Scientist: The target is an acetyltransferase (GNAT) domain-containing protein from Bacillota. Its site mixes aromatic and aliphatic side chains on strands and loops with polar groups and charges of both signs. How does a small binder cover the greasy parts without leaving polar groups stranded away from water? These are the sequences.

Target: MTAYEIKAVQDAELDTCANVIRQSFLTVAKDFGLTPENCPSNGAFMKNERLLAEKEKGNLMYALYADDIIVGFAAIGKLPDGTFTIEKLAVLPEYRHNGYGRVLIDYAKEQIKRLGGTKISIGIIEENIVLKNWYMTNGFKSTGTKVFEHLPFTVGFMEYNL

Starting minibinder, 66 residues: QIDISGLSPSEKYQILRMIIDNFLEKNGGSDEAIEFLYTIGSELYANGKIDEDILDALREYIREYR

The predicted pose of the binder on its target:
Amino acid sequence: MTAYEIKAVQDAELDTCANVIRQSFLTVAKDFGLTPENCPSNGAFMKNERLLAEKEKGNLMYALYADDIIVGFAAIGKLPDGTFTIEKLAVLPEYRHNGYGRVLIDYAKEQIKRLGGTKISIGIIEENIVLKNWYMTNGFKSTGTKVFEHLPFTVGFMEYNL
Amino acid sequence: QIDISGLSPSEKYQILRMIIDNFLEKNGGSDEAIEFLYTIGSELYANGKIDEDILDALREYIREYR
Repeated sequence: MTAYEIKAVQDAELDTCANVIRQSFLTVAKDFGLTPENCPSNGAFMKNERLLAEKEKGNLMYALYADDIIVGFAAIGKLPDGTFTIEKLAVLPEYRHNGYGRVLIDYAKEQIKRLGGTKISIGIIEENIVLKNWYMTNGFKSTGTKVFEHLPFTVGFMEYNL
Repeated sequence: QIDISGLSPSEKYQILRMIIDNFLEKNGGSDEAIEFLYTIGSELYANGKIDEDILDALREYIREYR
């Protein structure tokens, strides 16, 4: 693994981060038939101003640098019941399989722990078996699945206890 | 209309937020669209499907979308 660094995202870097999110999620959107029409809120279709709005509302955002370029991103948010979530976990497709996803998720877990968090809850595309297995390898467990007529995929809920 | 039975409060919030995002990105954030979502949220609360903390968080989220 080459040298890497994780830094808190500054406003000047948000457009670059939005592009990393879009590129990372586009491969998944293609594989699972997500389009701007059936799932416009997916990270593959993220608008730059939406990411700024999320930062201004208090989501904590982190970028992973390899060789002085941003190649990965993660955000953490606090849910109304005090559970935390990890959002928009992304690694550029050409930088995958270098352990950067694990580096980001371990960093997010540590930040959540420092904030007093005890549980992380996420929702994934259940049909994405590779991603689901990856989360399980990283200590998450399935808490259930559910189909919603408003979404073009089965939602798989997972959690991690700190 | 939306079956969220069996989900934890955090899971309920996450799924409802995702559905709200898709609705607003598709239909825009007109006053009519926002009022429709407020009505759905109030109905879920009145029927015991979500608690007040989730309702309040969703309403704040919808209000800020514009």

Colleague: Every structure and outcome here is computed, from an assessment of the predicted interface, and none is measured. Each round makes replacements in the best design so far, the parent, and is compared with it.

Scientist: What happens with I15Q in the binder's helix 1 and E64L in helix 3?

Colleague: Predicted affinity falls sharply, so the parent stays. Binder Ile15 lies against target Phe148 and Leu151, whereas glutamine sits among Phe148, Val155 and Phe157. An amide in such nonpolar surroundings may be costly. Binder Leu64 still touches target Lys57 but lacks glutamate's complementary charge, so either replacement could be responsible.

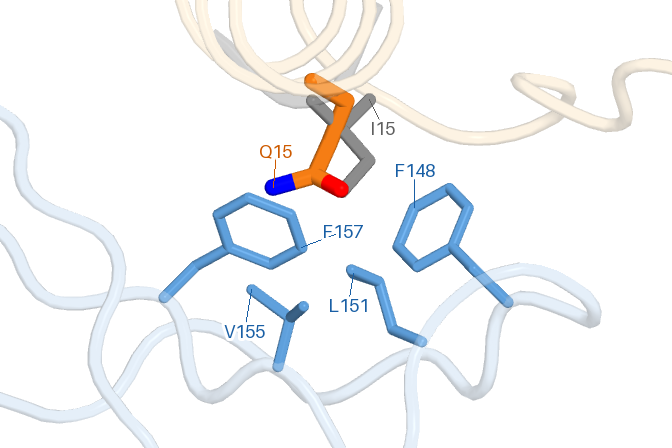
I15Q beside target Phe148, Leu151, Val155 and Phe157, with the old side chain gray, the new one orange and target residues blue. Throughout, dashed lines are the polar contacts of just the one model drawn; the text counts only contacts that most of the models share.

Scientist: And S5E in the opening loop, with E11D in helix 1?

Colleague: That pair is expected to hurt and is dropped. Binder position 5 keeps its backbone hydrogen bond to target Lys146. At position 11, the shorter aspartate still touches target Phe157 but hydrogen bonds to Ser121 instead of Thr143. Reach may matter there, though this round doesn't isolate it.

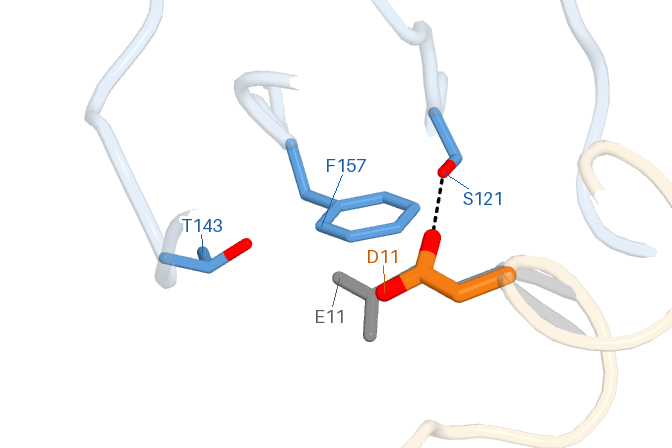
E11D with target Ser121, Thr143 and Phe157.

Scientist: What about Q14M, in helix 1?

Colleague: Predicted affinity is about level, and the parent stands. Binder Gln14 touches target Leu79 and hydrogen bonds to Thr85 and Ser121. Methionine gives up those bonds and rests against Leu79, Ser121 and Ile122. Perhaps the added packing just repays the lost polar interactions.

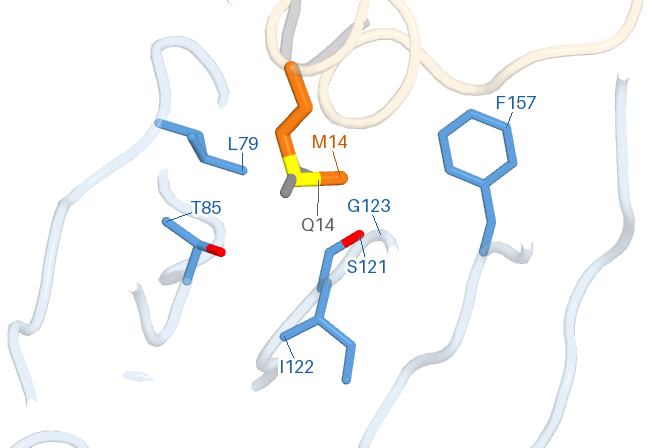
Q14M among target Leu79, Thr85, Ser121 and Ile122.

Scientist: How does L7D fare in the opening loop?

Colleague: It is predicted to destabilize the complex greatly, and leucine stays. Binder Leu7 contacts target Lys146 and Phe157. Aspartate forms a salt bridge with the lysine but leaves the aromatic ring, while binder Asp3 loses its own bridge to that lysine. The design seems to sacrifice hydrophobic contact merely to exchange one ion pair for another.

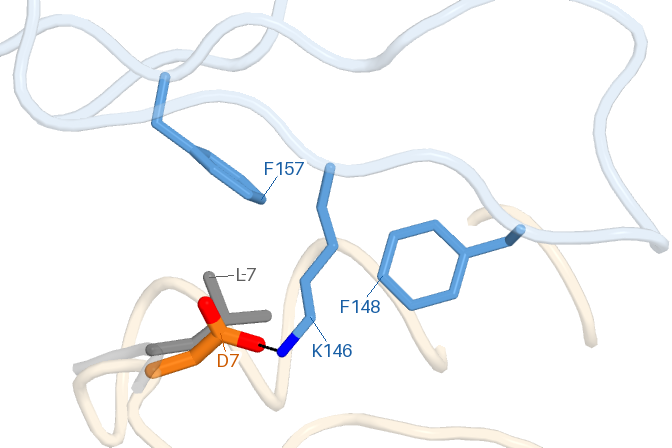
L7D near target Lys146, Phe148 and Phe157.

Scientist: Suppose I2M in that loop comes with Y65K in helix 3.

Colleague: The calculation strongly disfavors the pair, so neither is kept. Binder position 2 shifts from target His150 to Phe148. Binder Tyr65 rests against target Arg50, and lysine instead brings a positive charge close to that arginine. Repulsion is a plausible cost, but it can't be separated from the loop change.

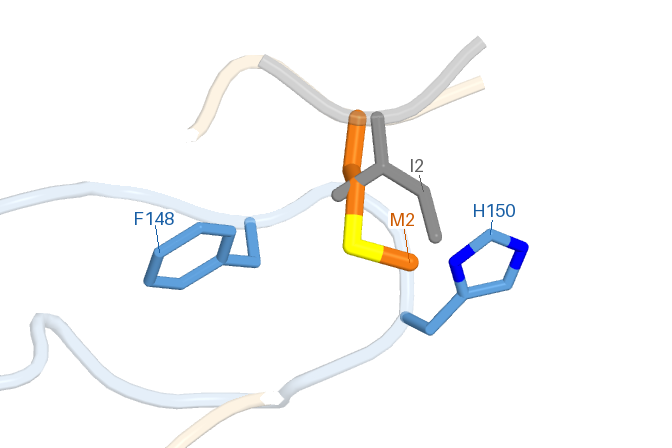
I2M beside target Phe148 and His150.

Scientist: What do Q14I and K26A do, both in helix 1?

Colleague: They are predicted to stabilize the complex, and this becomes the parent. Binder Ile14 trades glutamine's hydrogen bonds for packing against target Leu79, Ser121 and Ile122. Binder Lys26 only grazes target Glu37 and Pro40, and alanine just brushes Pro40. Methionine at 14 reaches the same partners without a gain, so those contacts alone don't explain it. Isoleucine's more rigid, branched shape could contribute, as could removing the lysine.

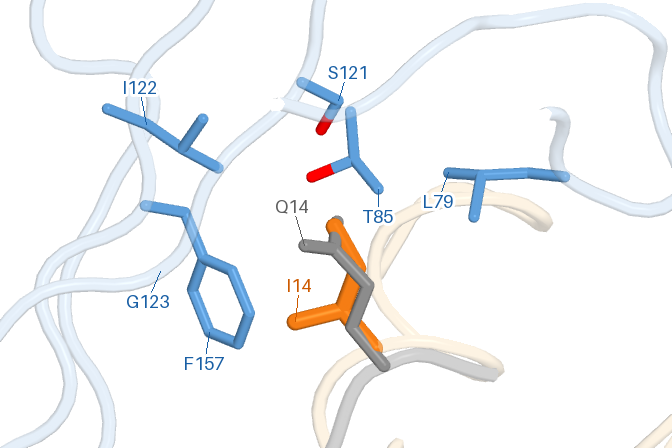
Q14I among target Leu79, Thr85, Ser121 and Ile122.

Scientist: And A57G, in helix 3?

Colleague: The calculation is essentially indifferent, so alanine remains. The methyl of binder Ala57 meets target Pro80, which glycine hardly reaches. Binder Ile54 gains contact with that proline, possibly making up the difference.

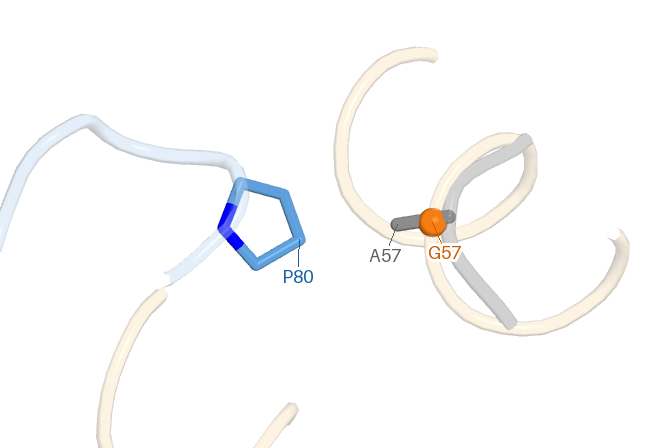
A57G next to target Pro80.

Scientist: What comes of Y61R, on the same helix?

Colleague: Predicted affinity rises, and arginine joins the parent. Binder Tyr61 hydrogen bonds to target Arg50 and leans on Lys57. Arginine instead forms a salt bridge with target Glu54, while binder Glu64 gains a bridge to target Arg50 and contact with Lys57. This network of alternating charges probably outweighs having the new arginine near Arg50.

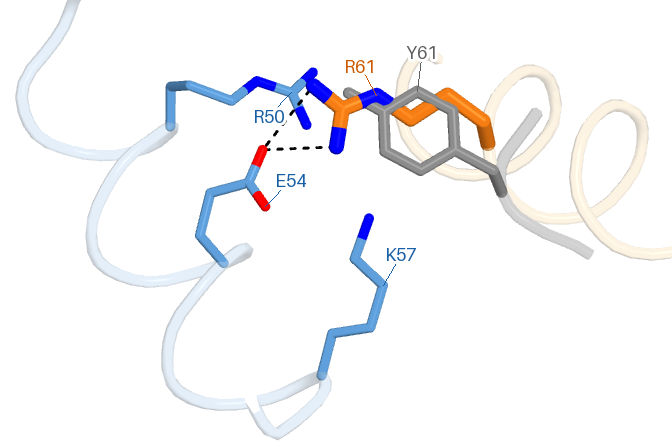
Y61R with target Arg50, Glu54 and Lys57.

Scientist: How about R17K in helix 1?

Colleague: It is expected neither to help nor to hurt, and the parent is unchanged. Either side chain forms a salt bridge with target Glu87, suggesting that the positive charge matters more than the group carrying it.

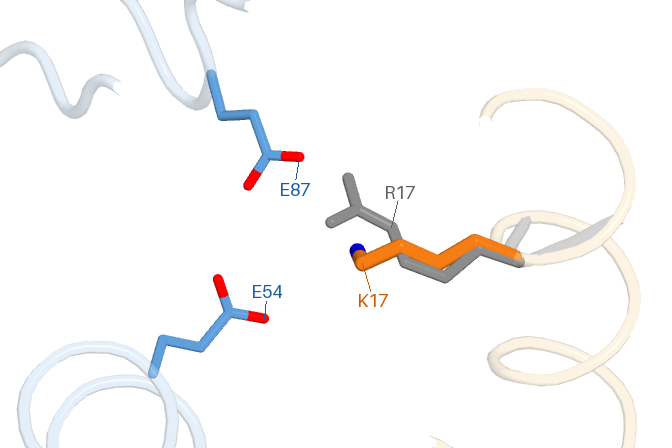
R17K near target Glu54 and Glu87.

Scientist: What does the charge reversal E25R do, further along helix 1?

Colleague: Predicted affinity hardly moves, so glutamate stays. Binder Glu25 touches target Pro40 and Ser41 and pairs with Lys47. Arginine puts a like charge beside that lysine, but hydrogen bonds to the target backbone at Pro40 and Phe45. Those bonds may offset the lost salt bridge.

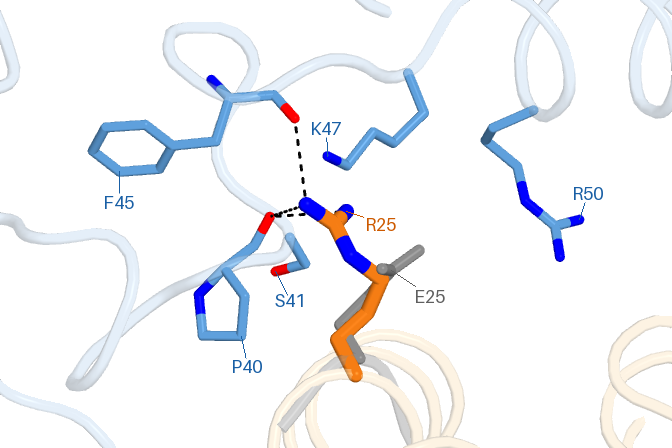
E25R with target Pro40, Ser41, Phe45 and Lys47.

Scientist: And next door, A26G?

Colleague: The calculation has no real preference, and alanine is retained. Both residues only skim target Pro40, so the methyl group appears to add little to the interface.

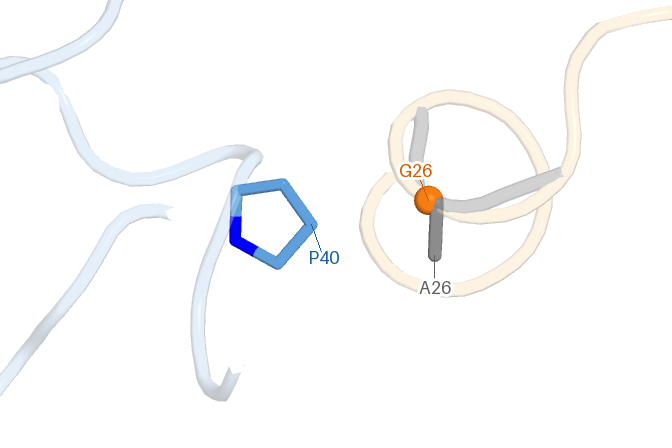
A26G beside target Pro40.

Scientist: What about E11G in helix 1 together with Y65F in helix 3?

Colleague: That design is expected to be a weaker binder and is set aside. Glycine loses binder Glu11's hydrogen bond to target Thr143 and most of its contact with Phe157, and it may loosen the helix. Binder Phe65 still lies against target Arg50, but lacks the hydroxyl for the hydrogen bond tyrosine makes in this parent. Either loss could matter.

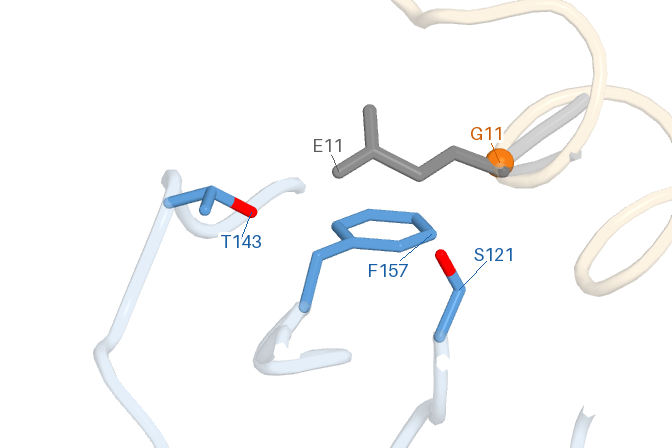
E11G with target Ser121, Thr143 and Phe157.

Scientist: Back in the opening loop, what does L7H do?

Colleague: Predicted affinity falls, and leucine is kept. Histidine holds on to target Phe157 but not Lys146. That lysine also loses its salt bridge with binder Asp3 and its hydrogen bond with the Ser5 backbone, although the Asp3 backbone picks one up. Leucine's nonpolar bulk may help seat the whole loop around the lysine.

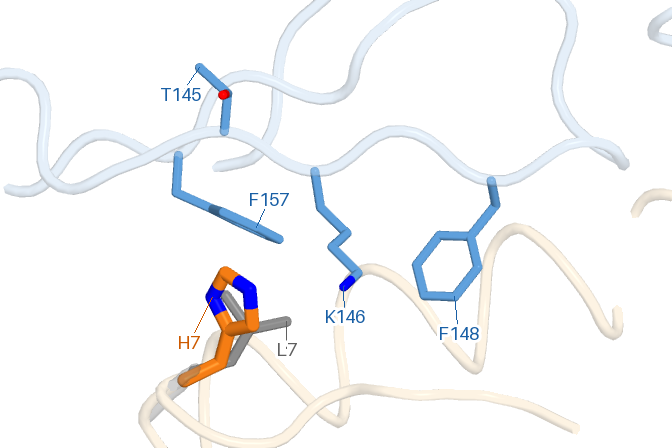
L7H near target Thr145, Lys146, Phe148 and Phe157.

Scientist: And Y13F in helix 1?

Colleague: It is expected to bind about as well, and the parent stays. Both rings lie against target Leu79 and Pro80, so the contact seems to depend on the ring, with little need for the hydroxyl.

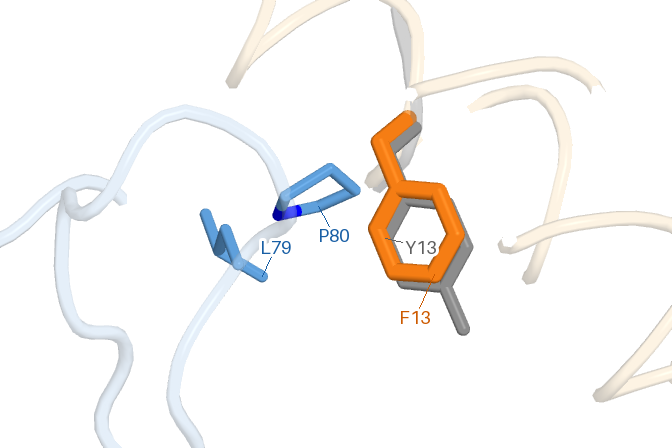
Y13F beside target Leu79 and Pro80.

Scientist: How does a round combining L7Q in the loop and E25K in helix 1 turn out?

Colleague: It is expected to hurt badly, and both are discarded. Binder Gln7 scarcely reaches leucine's partners, target Lys146 and Phe157. Binder Lys25 touches target Pro40 but loses the bridge to Lys47, and binder Asn22 loses its bond to the target's Ser41 backbone. The earlier single replacements make position 7 the likelier culprit, though lysine at 25 need not behave like arginine.

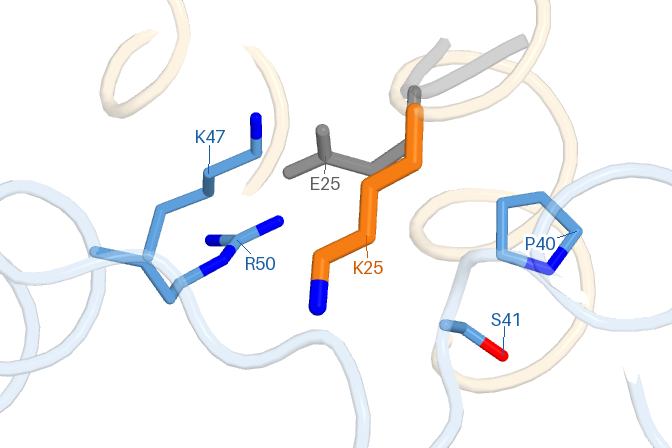
E25K with target Pro40, Ser41, Lys47 and Arg50.

Scientist: What about I4E in the loop with N22L in helix 1?

Colleague: The pair is heavily disfavored by the calculation and isn't carried forward. No reliable bound arrangement emerges, so the new contacts can't be described. In the parent, Ile4 only brushes target Lys146 and Phe148, while Asn22 touches target Cys39 and hydrogen bonds to the backbone and side chain of Ser41. Leucine's side chain cannot make those bonds, a plausible cause, but the new charge at position 4 may also contribute.

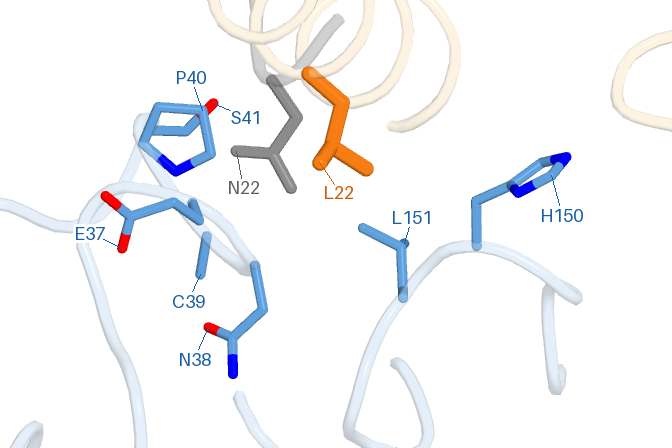
N22L with target Asn38, Cys39, Pro40 and Ser41.

Scientist: And I54M in helix 3?

Colleague: Predicted affinity is much the same, leaving the parent in place. Binder Ile54 is only in glancing contact with target Pro80, and methionine finds no consistent partner. There seems little to lose at this edge.

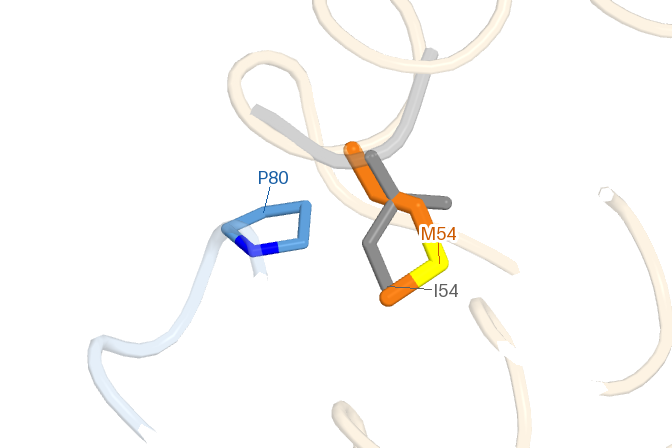
I54M with target Pro80.

Scientist: What happens with I2S in the loop and S10T early in helix 1?

Colleague: They are predicted to destabilize the complex and aren't adopted. Binder position 2 still touches target Phe148, though serine offers less nonpolar surface. Binder Ser10 has a backbone hydrogen bond to target Asp81 and contacts Thr83, while threonine bonds to Asp81 without the Thr83 contact. Binder Pro9 also leaves Asp81, and binder Asp3 loses its bridge to target Lys146. With both regions disturbed, the cause stays open.

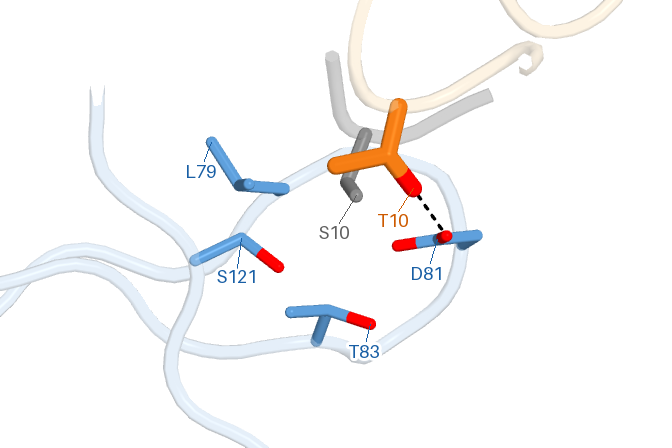
S10T near target Leu79, Asp81, Thr83 and Ser121.

Scientist: How does I15A fare in helix 1?

Colleague: It is expected to be a stronger binder and becomes the parent. Alanine keeps isoleucine's contacts with target Phe148 and Phe157. Meanwhile binder Met18 reaches target Val155, binder Ser10 adds a hydrogen bond to target Asp81, and binder Asn22 bonds to the target's Asn38 backbone, although binder Glu64 no longer packs against target Lys57. A smaller nonpolar side chain may let the helix settle more snugly, which glutamine would not offer.

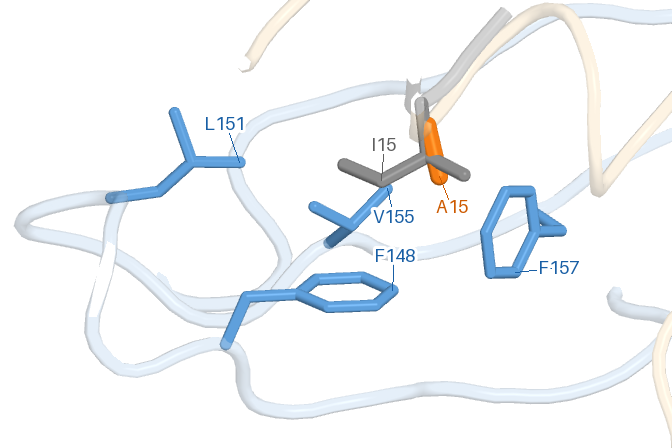
I15A among target Phe148, Leu151, Val155 and Phe157.

Scientist: Which design comes out best overall?

Colleague: The one carrying Q14I, I15A, K26A and Y61R, whose predicted affinity is far above the starting design's and whose interface is modelled with confidence.

Final sequence: QIDISGLSPSEKYIALRMIIDNFLEANGGSDEAIEFLYTIGSELYANGKIDEDILDALRERIREYR

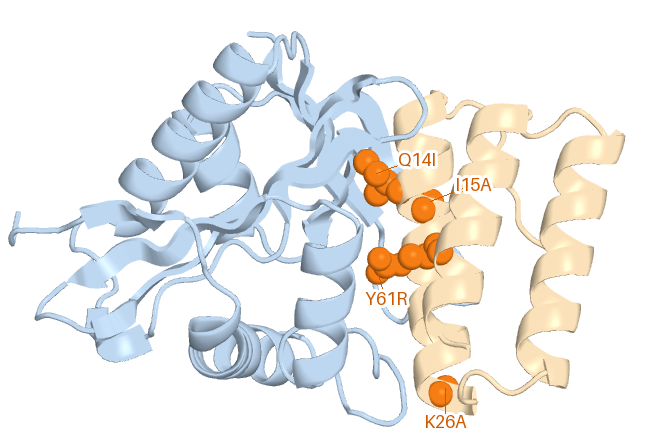
The whole final complex, with the target pale blue, the binder pale orange and side chains that differ from the start as orange spheres.

Scientist: So what does this target want from a binder?

Colleague: The predictions favor a nonpolar face of well-matched size on helix 1 and the loop before it. That means Leu7 against target Lys146 and Phe157, an aromatic ring at 13 over target Leu79 and Pro80, and a small alanine at 15 beside the target's phenylalanines. Binder Ile14 and Met18 extend this face, though isoleucine's benefit appears only alongside K26A, and Met18 is never varied.

Around it, they favor matched polar partners: a positive side chain at 17 for target Glu87, and binder Arg61 and Glu64 facing target Glu54, Arg50 and Lys57. The favored design also keeps hydrogen bonds from binder Ser10, Glu11 and Asn22 to target Asp81, Thr143 and Ser41, respectively, although the evidence for these comes from paired replacements.

The clearest thing to avoid is a polar or charged residue at binder position 7. More tentatively, the predictions argue against glutamine at 15, leucine at 22 and lysine at 65. Binder positions 26, 54 and 57 look tolerant of the modest changes tried, and 25 accepts arginine.